Redesigning a nanobody against coenzyme PQQ synthesis protein D

The target was coenzyme PQQ synthesis protein D from Pelotomaculum, possibly just one domain of it: MKPDSRYALRAGTRFRHEDFGGIVYQRDADRLHIIRSRLAVRLLTLAGTGTVNEIAAGLAAGSSNEKAVRDRVLEALCRLEELGIIYEIQHLDNAAEGAGMPDLADHRQV

The starting nanobody, numbered sequentially along its chain, was: QVQLQESGGGLVQAGGSLRLSCAASGSTSDIWLMGWYRQAPGKQREFVAISIRTYPYYAGSVKGRFTISRDNAKNTVYLQMNSLEPEDTAVYYCNVETDSGDYWGQGTQVTVSA

Backbone model:
Amino acid sequence: MKPDSRYALRAGTRFRHEDFGGIVYQRDADRLHIIRSRLAVRLLTLAGTGTVNEIAAGLAAGSSNEKAVRDRVLEALCRLEELGIIYEIQHLDNAAEGAGMPDLADHRQV
Amino acid sequence: QVQLQESGGGLVQAGGSLRLSCAASGSTSDIWLMGWYRQAPGKQREFVAISIRTYPYYAGSVKGRFTISRDNAKNTVYLQMNSLEPEDTAVYYCNVETDSGDYWGQGTQVTVSA
């Protein structure tokens, strides 16, 4: 996922925060994900609030190791995209909404 | 809007069983999660069990002892609690999540005596 890109949840995706991380349910695929990363679930809340780089910078601000935080954010976004929970929107062409969404998610942890 | 009515709590001896019920009414068509949480005195509310369509998911501390089930025709979720222990003593809350927000029941007390 490119740093200047935005990302969105696939249509019909629902999630909630839990103490252990969170729960993601994709209604159209009838697929449940148990996410054991609070960061990953927080990134779902932040979808559409900025570019990947802006979100990573905001989360890294004030930490003792900003690069490590940015790397964890990028890794988590990569995992969420691999699971089919989020998709990338190109930053220059326009915000692409839910287009071409496949129902290929499975039960995996992030 | 969703209204929740919980029932089935009470006092039981260790090793006993209880069955909790939670009936949802109102605007129920966009409910995607029904579940149970509990709060013991002086502790934070903790996850117990959820039902998402056909998927049950349990906290490790209750897995194998508690069973969540759902009657979609009645918009009702059940929690069968077997092999109860004093550590299970808490107020049990029904929770539903909808596309527009979440709703909580009033809570029902479960007390497990030694």
């Amino acid at each position: 996922m490119k740093p200047d890109s935005r990302y969105a949840l696939r249509a019909g995706t629902r999630f909630r925060h839990e103490d252990f991380g969170g729960i993601v349910y994709q209604r159209d695929a009838d697929r449940l994900h148990i996410i054991r990363s609070r960061l990953a679930v927080r990134l779902l809340t932040l979808a559409g609030t900025g570019t990947v780089n802006e979100i990573a910078a905001g989360l890294a601000a004030g930490s003792s190791n900003e690069k490590a935080v940015r790397d964890r954010v990028l890794e988590a976004l990569c995992r969420l995209e691999e699971l089919g929970i989020i998709y990338e929107i190109q930053h220059l062409d326009n915000a692409a909404e839910g287009a071409g969404m496949p129902d290929l998610a499975d039960h995996r942890q992030v | 809007q969703v209204q929740l009515q919980e029932s089935g709590g009470g006092l039981v001896q260790a090793g006993g069983s209880l069955r909790l019920s939670c009936a949802a009414s109102g605007s129920t068509s966009d409910i995607w999660l029904m579940g149970w949480y509990r709060q013991a005195p002086g502790k934070q509310r903790e996850f117990v069990a959820i039902s998402i369509r056909t998927y049950p998911y349990y906290a490790g501390s209750v897995k194998g002892r508690f069973t969540i089930s759902r009657d979609n025709a009645k918009n009702t979720v059940y929690l069968q609690m077997n092999s109860l222990e004093p550590e299970d003593t808490a107020v049990y809350y029904c929770n539903v999540e909808t596309d527009s927000g979440d709703y909580w029941g009033q809570g029902t007390q479960v007390t497990v005596s030694a």

All structures here came from models, and every effect on binding was predicted from them rather than measured.

We began with D99Y in the nanobody's CDR3, where Asp99 formed a salt bridge with the target's Arg14. The modelled interaction became much weaker than that of the starting design, our first reference. The variant had no reliable placement on the target. Tyrosine carries no negative charge, so losing the salt bridge probably contributed.

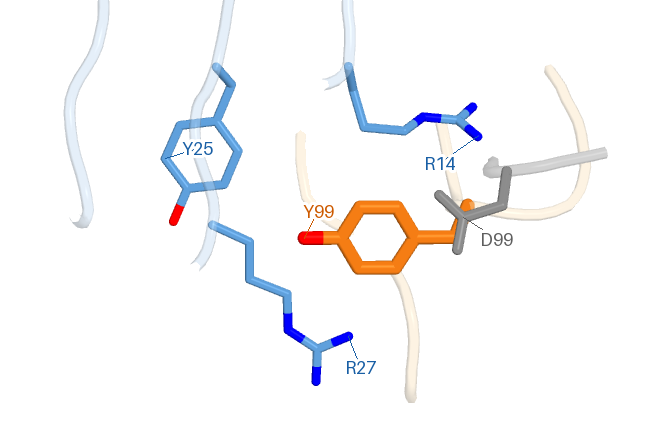
D99Y beside the target's Arg14, Tyr25 and Arg27, with the old side chain in gray, the new one in orange and target residues in blue. Throughout, dashed lines are the polar contacts of just the one model drawn; some don't hold up in repeat predictions, and the text doesn't count them.

The second round tried T54R in CDR2, where Thr54 had no lasting contact with the target. The modelled interaction got stronger, and this design became the reference. Arg54 formed a salt bridge with the target's Asp30, while the binder's Tyr55 picked up a contact with the target's Tyr25. A long, positive side chain apparently reached a carboxylate that threonine had left unused.

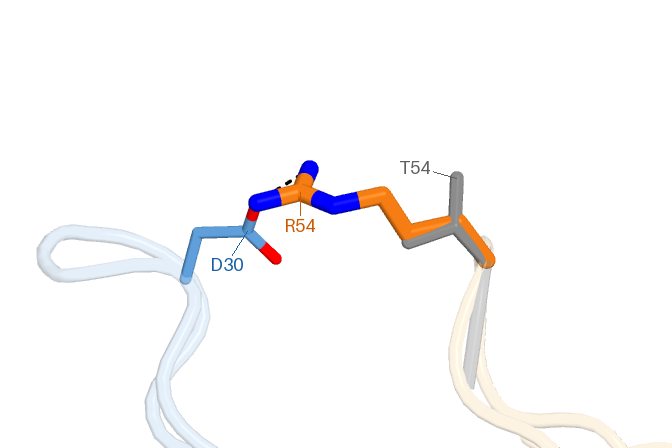
T54R with the target's Asp30.

Round three combined W32H and R54K. In CDR1, Trp32 lay against the target's Arg14, Phe15, Arg16 and Tyr25, while Arg54 held its new salt bridge. Together the substitutions greatly weakened the modelled interaction, and no dependable complex emerged. Histidine offers less surface than tryptophan, and lysine makes fewer hydrogen bonds than arginine, but their effects could not be separated.

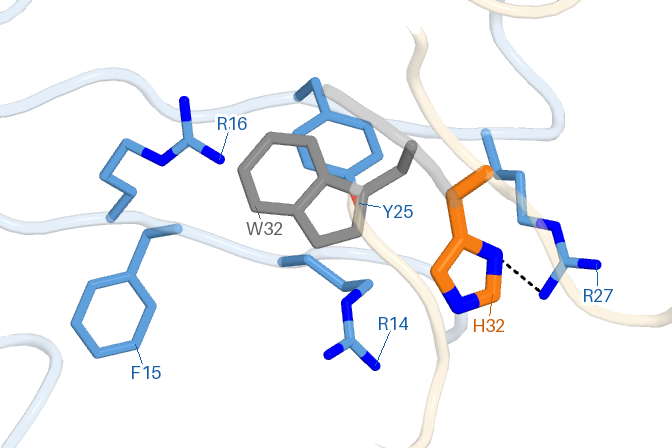
W32H among the target's Arg14, Phe15, Arg16, Tyr25 and Arg27.

Next, W32F changed only the tryptophan resting on that patch of target strands. The modelled interaction came out weaker. Phe32 still touched the target's Arg14 and Tyr25 but lost Phe15 and Arg16. Elsewhere, the binder's Glu97 gained a salt bridge and Thr98 a backbone hydrogen bond to the target's Arg14, and the binder's Asp102 paired with the target's Arg16. These gains did not compensate, suggesting that the breadth of tryptophan's double ring mattered.

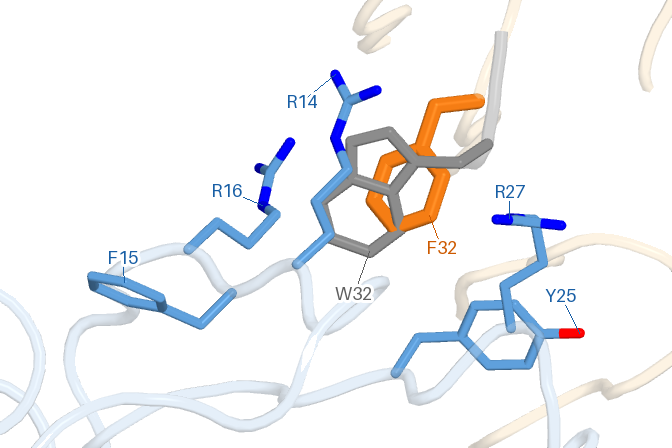
W32F among the target's Arg14, Phe15, Arg16, Tyr25 and Arg27.

In round five, I52M came with N95D. Ile52 in CDR2 sat against the target's Tyr25, and Asn95 in CDR3 made a hydrogen bond to the target's Arg16. The result was a far weaker modelled interaction, with no trustworthy binding arrangement. An aspartate near an arginine looks attractive, but burying a charge can be costly, and methionine is longer and more flexible than isoleucine. Either could have been responsible.

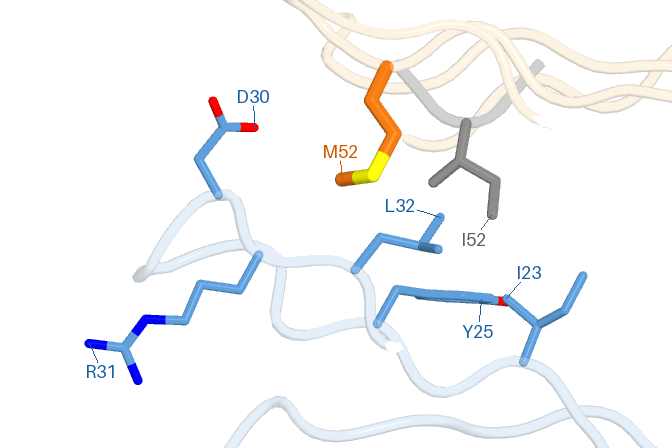
I52M near the target's Ile23, Tyr25, Asp30, Arg31 and Leu32.

Round six made a single substitution, N95Y, at the asparagine bonded to the target's Arg16. The modelled interaction weakened sharply, and the nanobody could not be positioned with confidence. A bulky ring may not have fitted where a small amide had met the arginine.

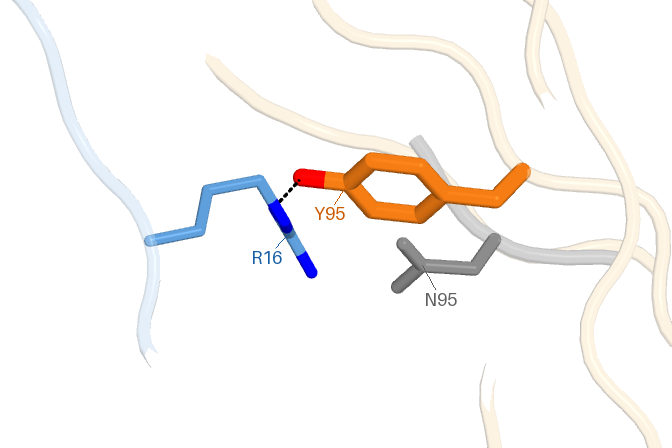
N95Y with the target's Arg16.

Then came L33H in CDR1, where Leu33 pressed against the same target residue, Arg16. This left the modelled interaction much weaker. Without a credible complex the cause was uncertain, but leucine can cover the nonpolar stem of an arginine, a job that a polar, rigid imidazole may have done poorly.

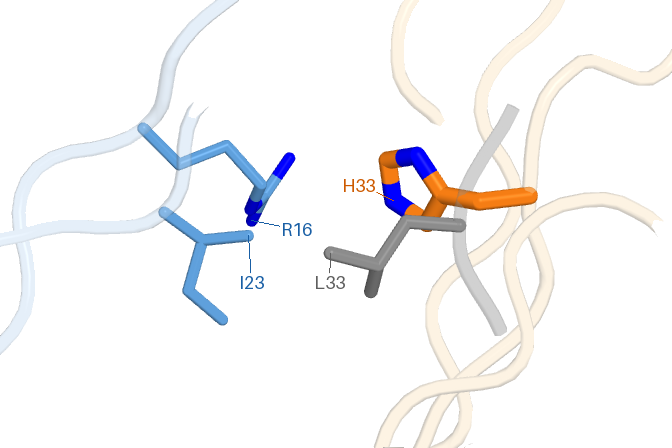
L33H beside the target's Arg16 and Ile23.

Round eight tested Y55V in CDR2. Tyr55 touched the target's Tyr25, Asp30 and Leu32 and hydrogen-bonded to the backbone of that Asp30. With valine, the modelled interaction was far weaker and its geometry unresolved. Valine has neither a flat ring nor a side-chain hydrogen-bonding group, so it probably could not take over either role.

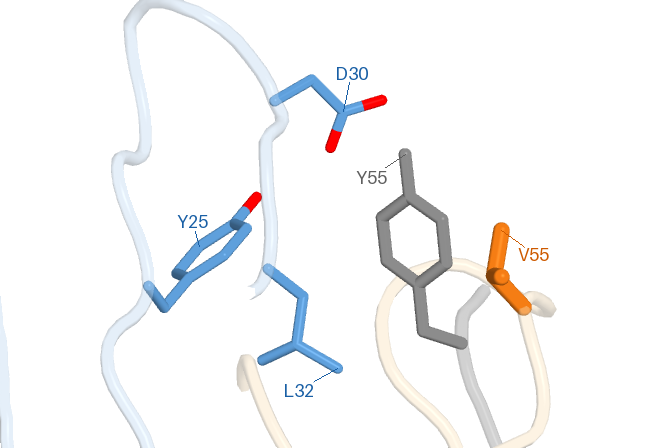
Y55V near the target's Tyr25, Asp30 and Leu32.

Round nine paired W32I with R53Y. Trp32 covered the target's Arg14, Phe15, Arg16 and Tyr25; Arg53 in CDR2 also leaned on that Tyr25, close to the like charge of the target's Arg27. The modelled interaction lost a great deal of strength, and no convincing complex formed. Any relief of charge repulsion may have been outweighed by losing the tryptophan, although the effect of R53Y alone remained unknown.

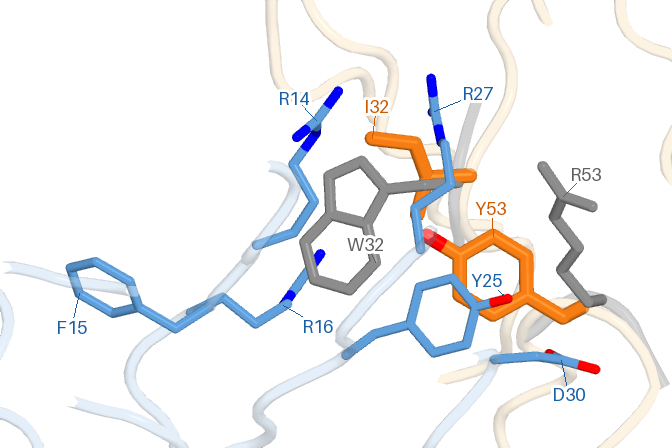
W32I and R53Y laid onto the earlier design's pose, with the target's Arg14, Phe15, Arg16, Tyr25, Arg27 and Asp30.

The tenth round made I52V, removing one carbon from the isoleucine against the target's Tyr25. This strengthened the modelled interaction, and the design carrying T54R and I52V became the reference. Val52 touched both Tyr25 and Leu32 of the target, and the binder's Leu33 now reached the target's Ile23. The shorter branched side chain may have let these hydrophobic surfaces settle together more snugly.

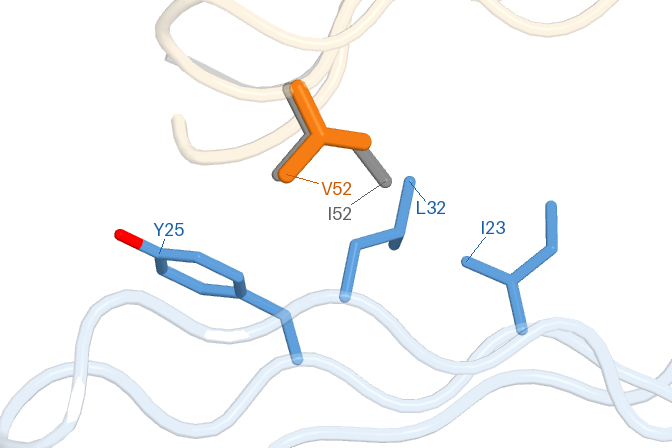
I52V among the target's Ile23, Tyr25 and Leu32.

Round eleven applied D99Y to this reference, in which Asp99 both lay against the target's Arg14 and formed a salt bridge with it. The modelled interaction got weaker, though less severely than in round one. Tyr99 rested on the target's Arg14 and Arg27. Aromatic rings can stack well with arginines, but here that seemed a poor exchange for the charge pair.

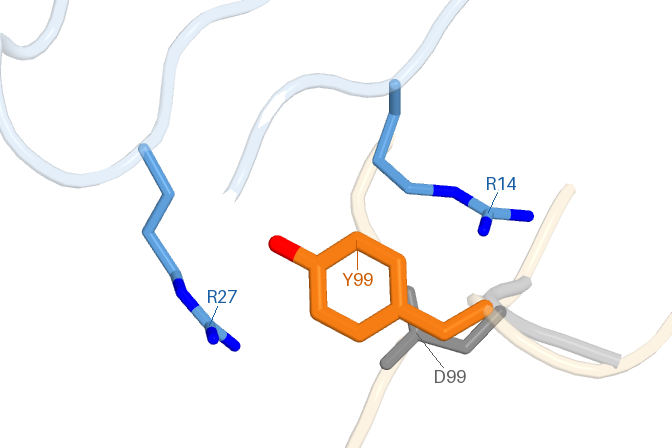
D99Y with the target's Arg14 and Arg27.

In round twelve, Y57E accompanied D99S. Tyr57 in CDR2 lay on the target's Phe20 and Ile34 and hydrogen-bonded to its Arg36, while Asp99 paired with the target's Arg14. A much weaker modelled interaction followed. Glu57 touched the target's Leu32 and Ile34, losing Phe20 and forming no salt bridge with Arg36, and Ser99 only grazed the target's Arg14. A charge against hydrophobic residues and a missing ion pair could both have contributed.

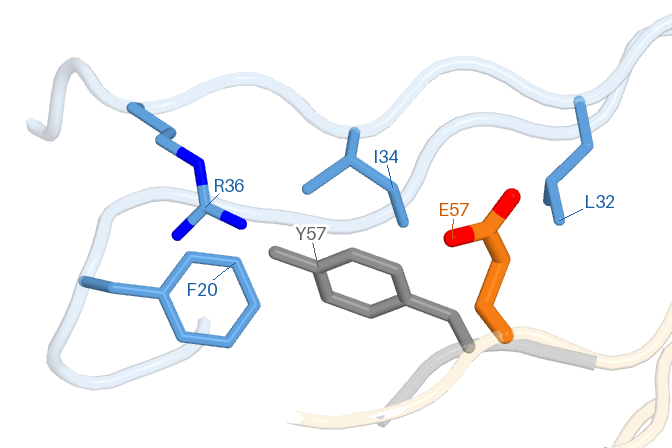
Y57E near the target's Phe20, Leu32, Ile34 and Arg36.

Round thirteen tried Y57N alone, replacing the tyrosine that spanned the target's Phe20, Ile34 and Arg36. The modelled interaction weakened drastically, leaving no reliable structure to inspect. Asparagine can form hydrogen bonds, but it was probably too short and polar to cover the hydrophobic pair and still reach the arginine.

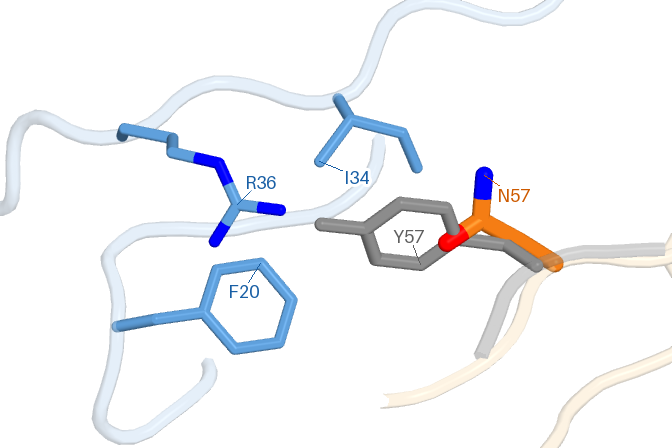
Y57N near the target's Phe20, Ile34 and Arg36.

Round fourteen brought together N95E and D99W, at the CDR3 residues that engaged the target's Arg16 and Arg14, respectively. The pair made the modelled interaction far weaker, and the nanobody's placement was uncertain. Tryptophan could not supply a salt bridge, and glutamate put extra length and charge near the binder's Glu97, already paired with the target's Arg16. Neither explanation was tested separately.

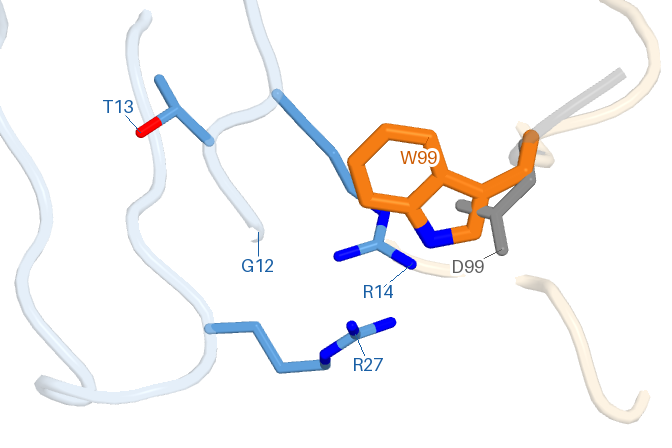
D99W laid onto the earlier design's pose, with the target's Gly12, Thr13, Arg14 and Arg27.

In round fifteen, Y55P replaced the tyrosine that touched the target's Asp30 and Leu32 and bonded to the backbone of the former. The modelled interaction was much weaker, with no well-supported binding mode. Proline, like valine, has no side-chain group for that hydrogen bond, and its constrained backbone may also have distorted CDR2.

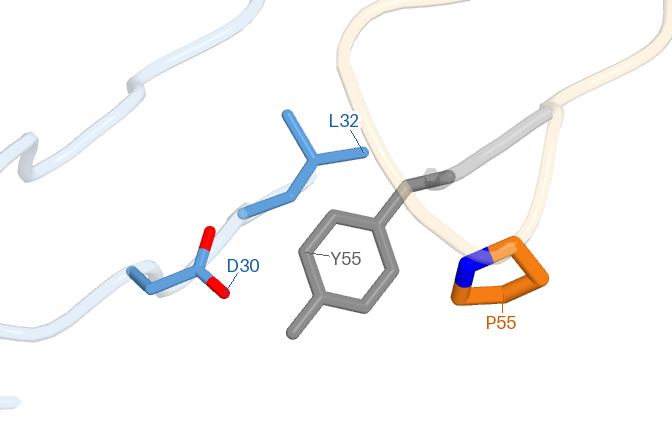
Y55P laid onto the earlier design's pose, with the target's Asp30 and Leu32.

Round sixteen combined D30G and Y55H. The binder's own Asp30, in CDR1, had no consistent target contact, while Tyr55 lay against the target's Asp30 and Leu32 and made its backbone hydrogen bond. The modelled interaction grew stronger, and this design became the reference. His55 kept those contacts and added another hydrogen bond to the target's Asp30, so a smaller polar ring seemed to suit the site. Gly30 stayed out of steady contact but could have altered the loop's flexibility, so neither substitution could claim the gain alone.

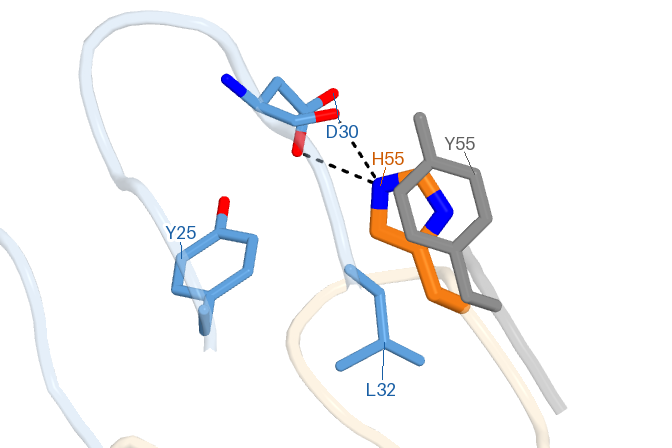
Y55H beside the target's Tyr25, Asp30 and Leu32.

That design, carrying D30G, I52V, T54R and Y55H, was the best overall. Its modelled interaction was far stronger than the starting nanobody's, although confidence in the predicted interface was only moderate.

Its sequence was: QVQLQESGGGLVQAGGSLRLSCAASGSTSGIWLMGWYRQAPGKQREFVAISVRRHPYYAGSVKGRFTISRDNAKNTVYLQMNSLEPEDTAVYYCNVETDSGDYWGQGTQVTVSA

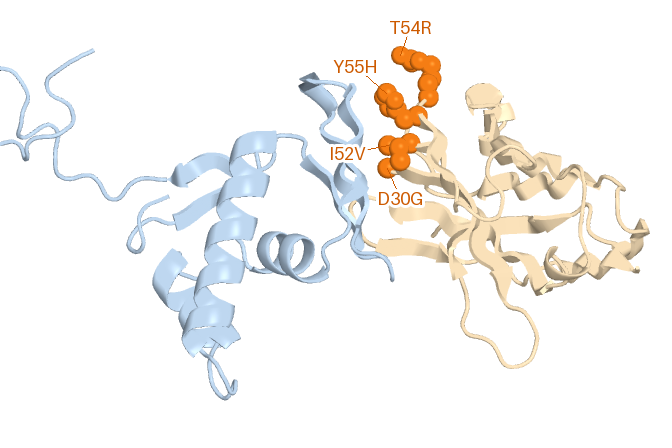
The whole final complex, with the target in pale blue, the binder in pale orange and side chains differing from the start as orange spheres.

So what did this target want from a binder? Around its Arg14 and Arg16, the predictions favored broad nonpolar cover from the binder's Trp32 and Leu33, a small amide at Asn95, and negative charge at Asp99. Against the target's Tyr25 and Leu32, they favored compact, branched Val52. At the target's Asp30, they favored the positive reach of Arg54 and a hydrogen-bonding ring at binder position 55, with histidine in the best design. Across the target's Phe20, Ile34 and Arg36, they favored the ring and hydroxyl of Tyr57.

Other binder contacts stayed in place but were never varied: Tyr37 with the target's Arg16 and Glu18, Phe47 with its Phe20, Ile50 with its Ile23, and Glu97 with its Arg16. The predictions argued against shrinking the binder's Trp32, making Leu33 polar, putting a bulky ring at position 95, removing the charge at 99, or giving up the aromatic rings at 55 and 57.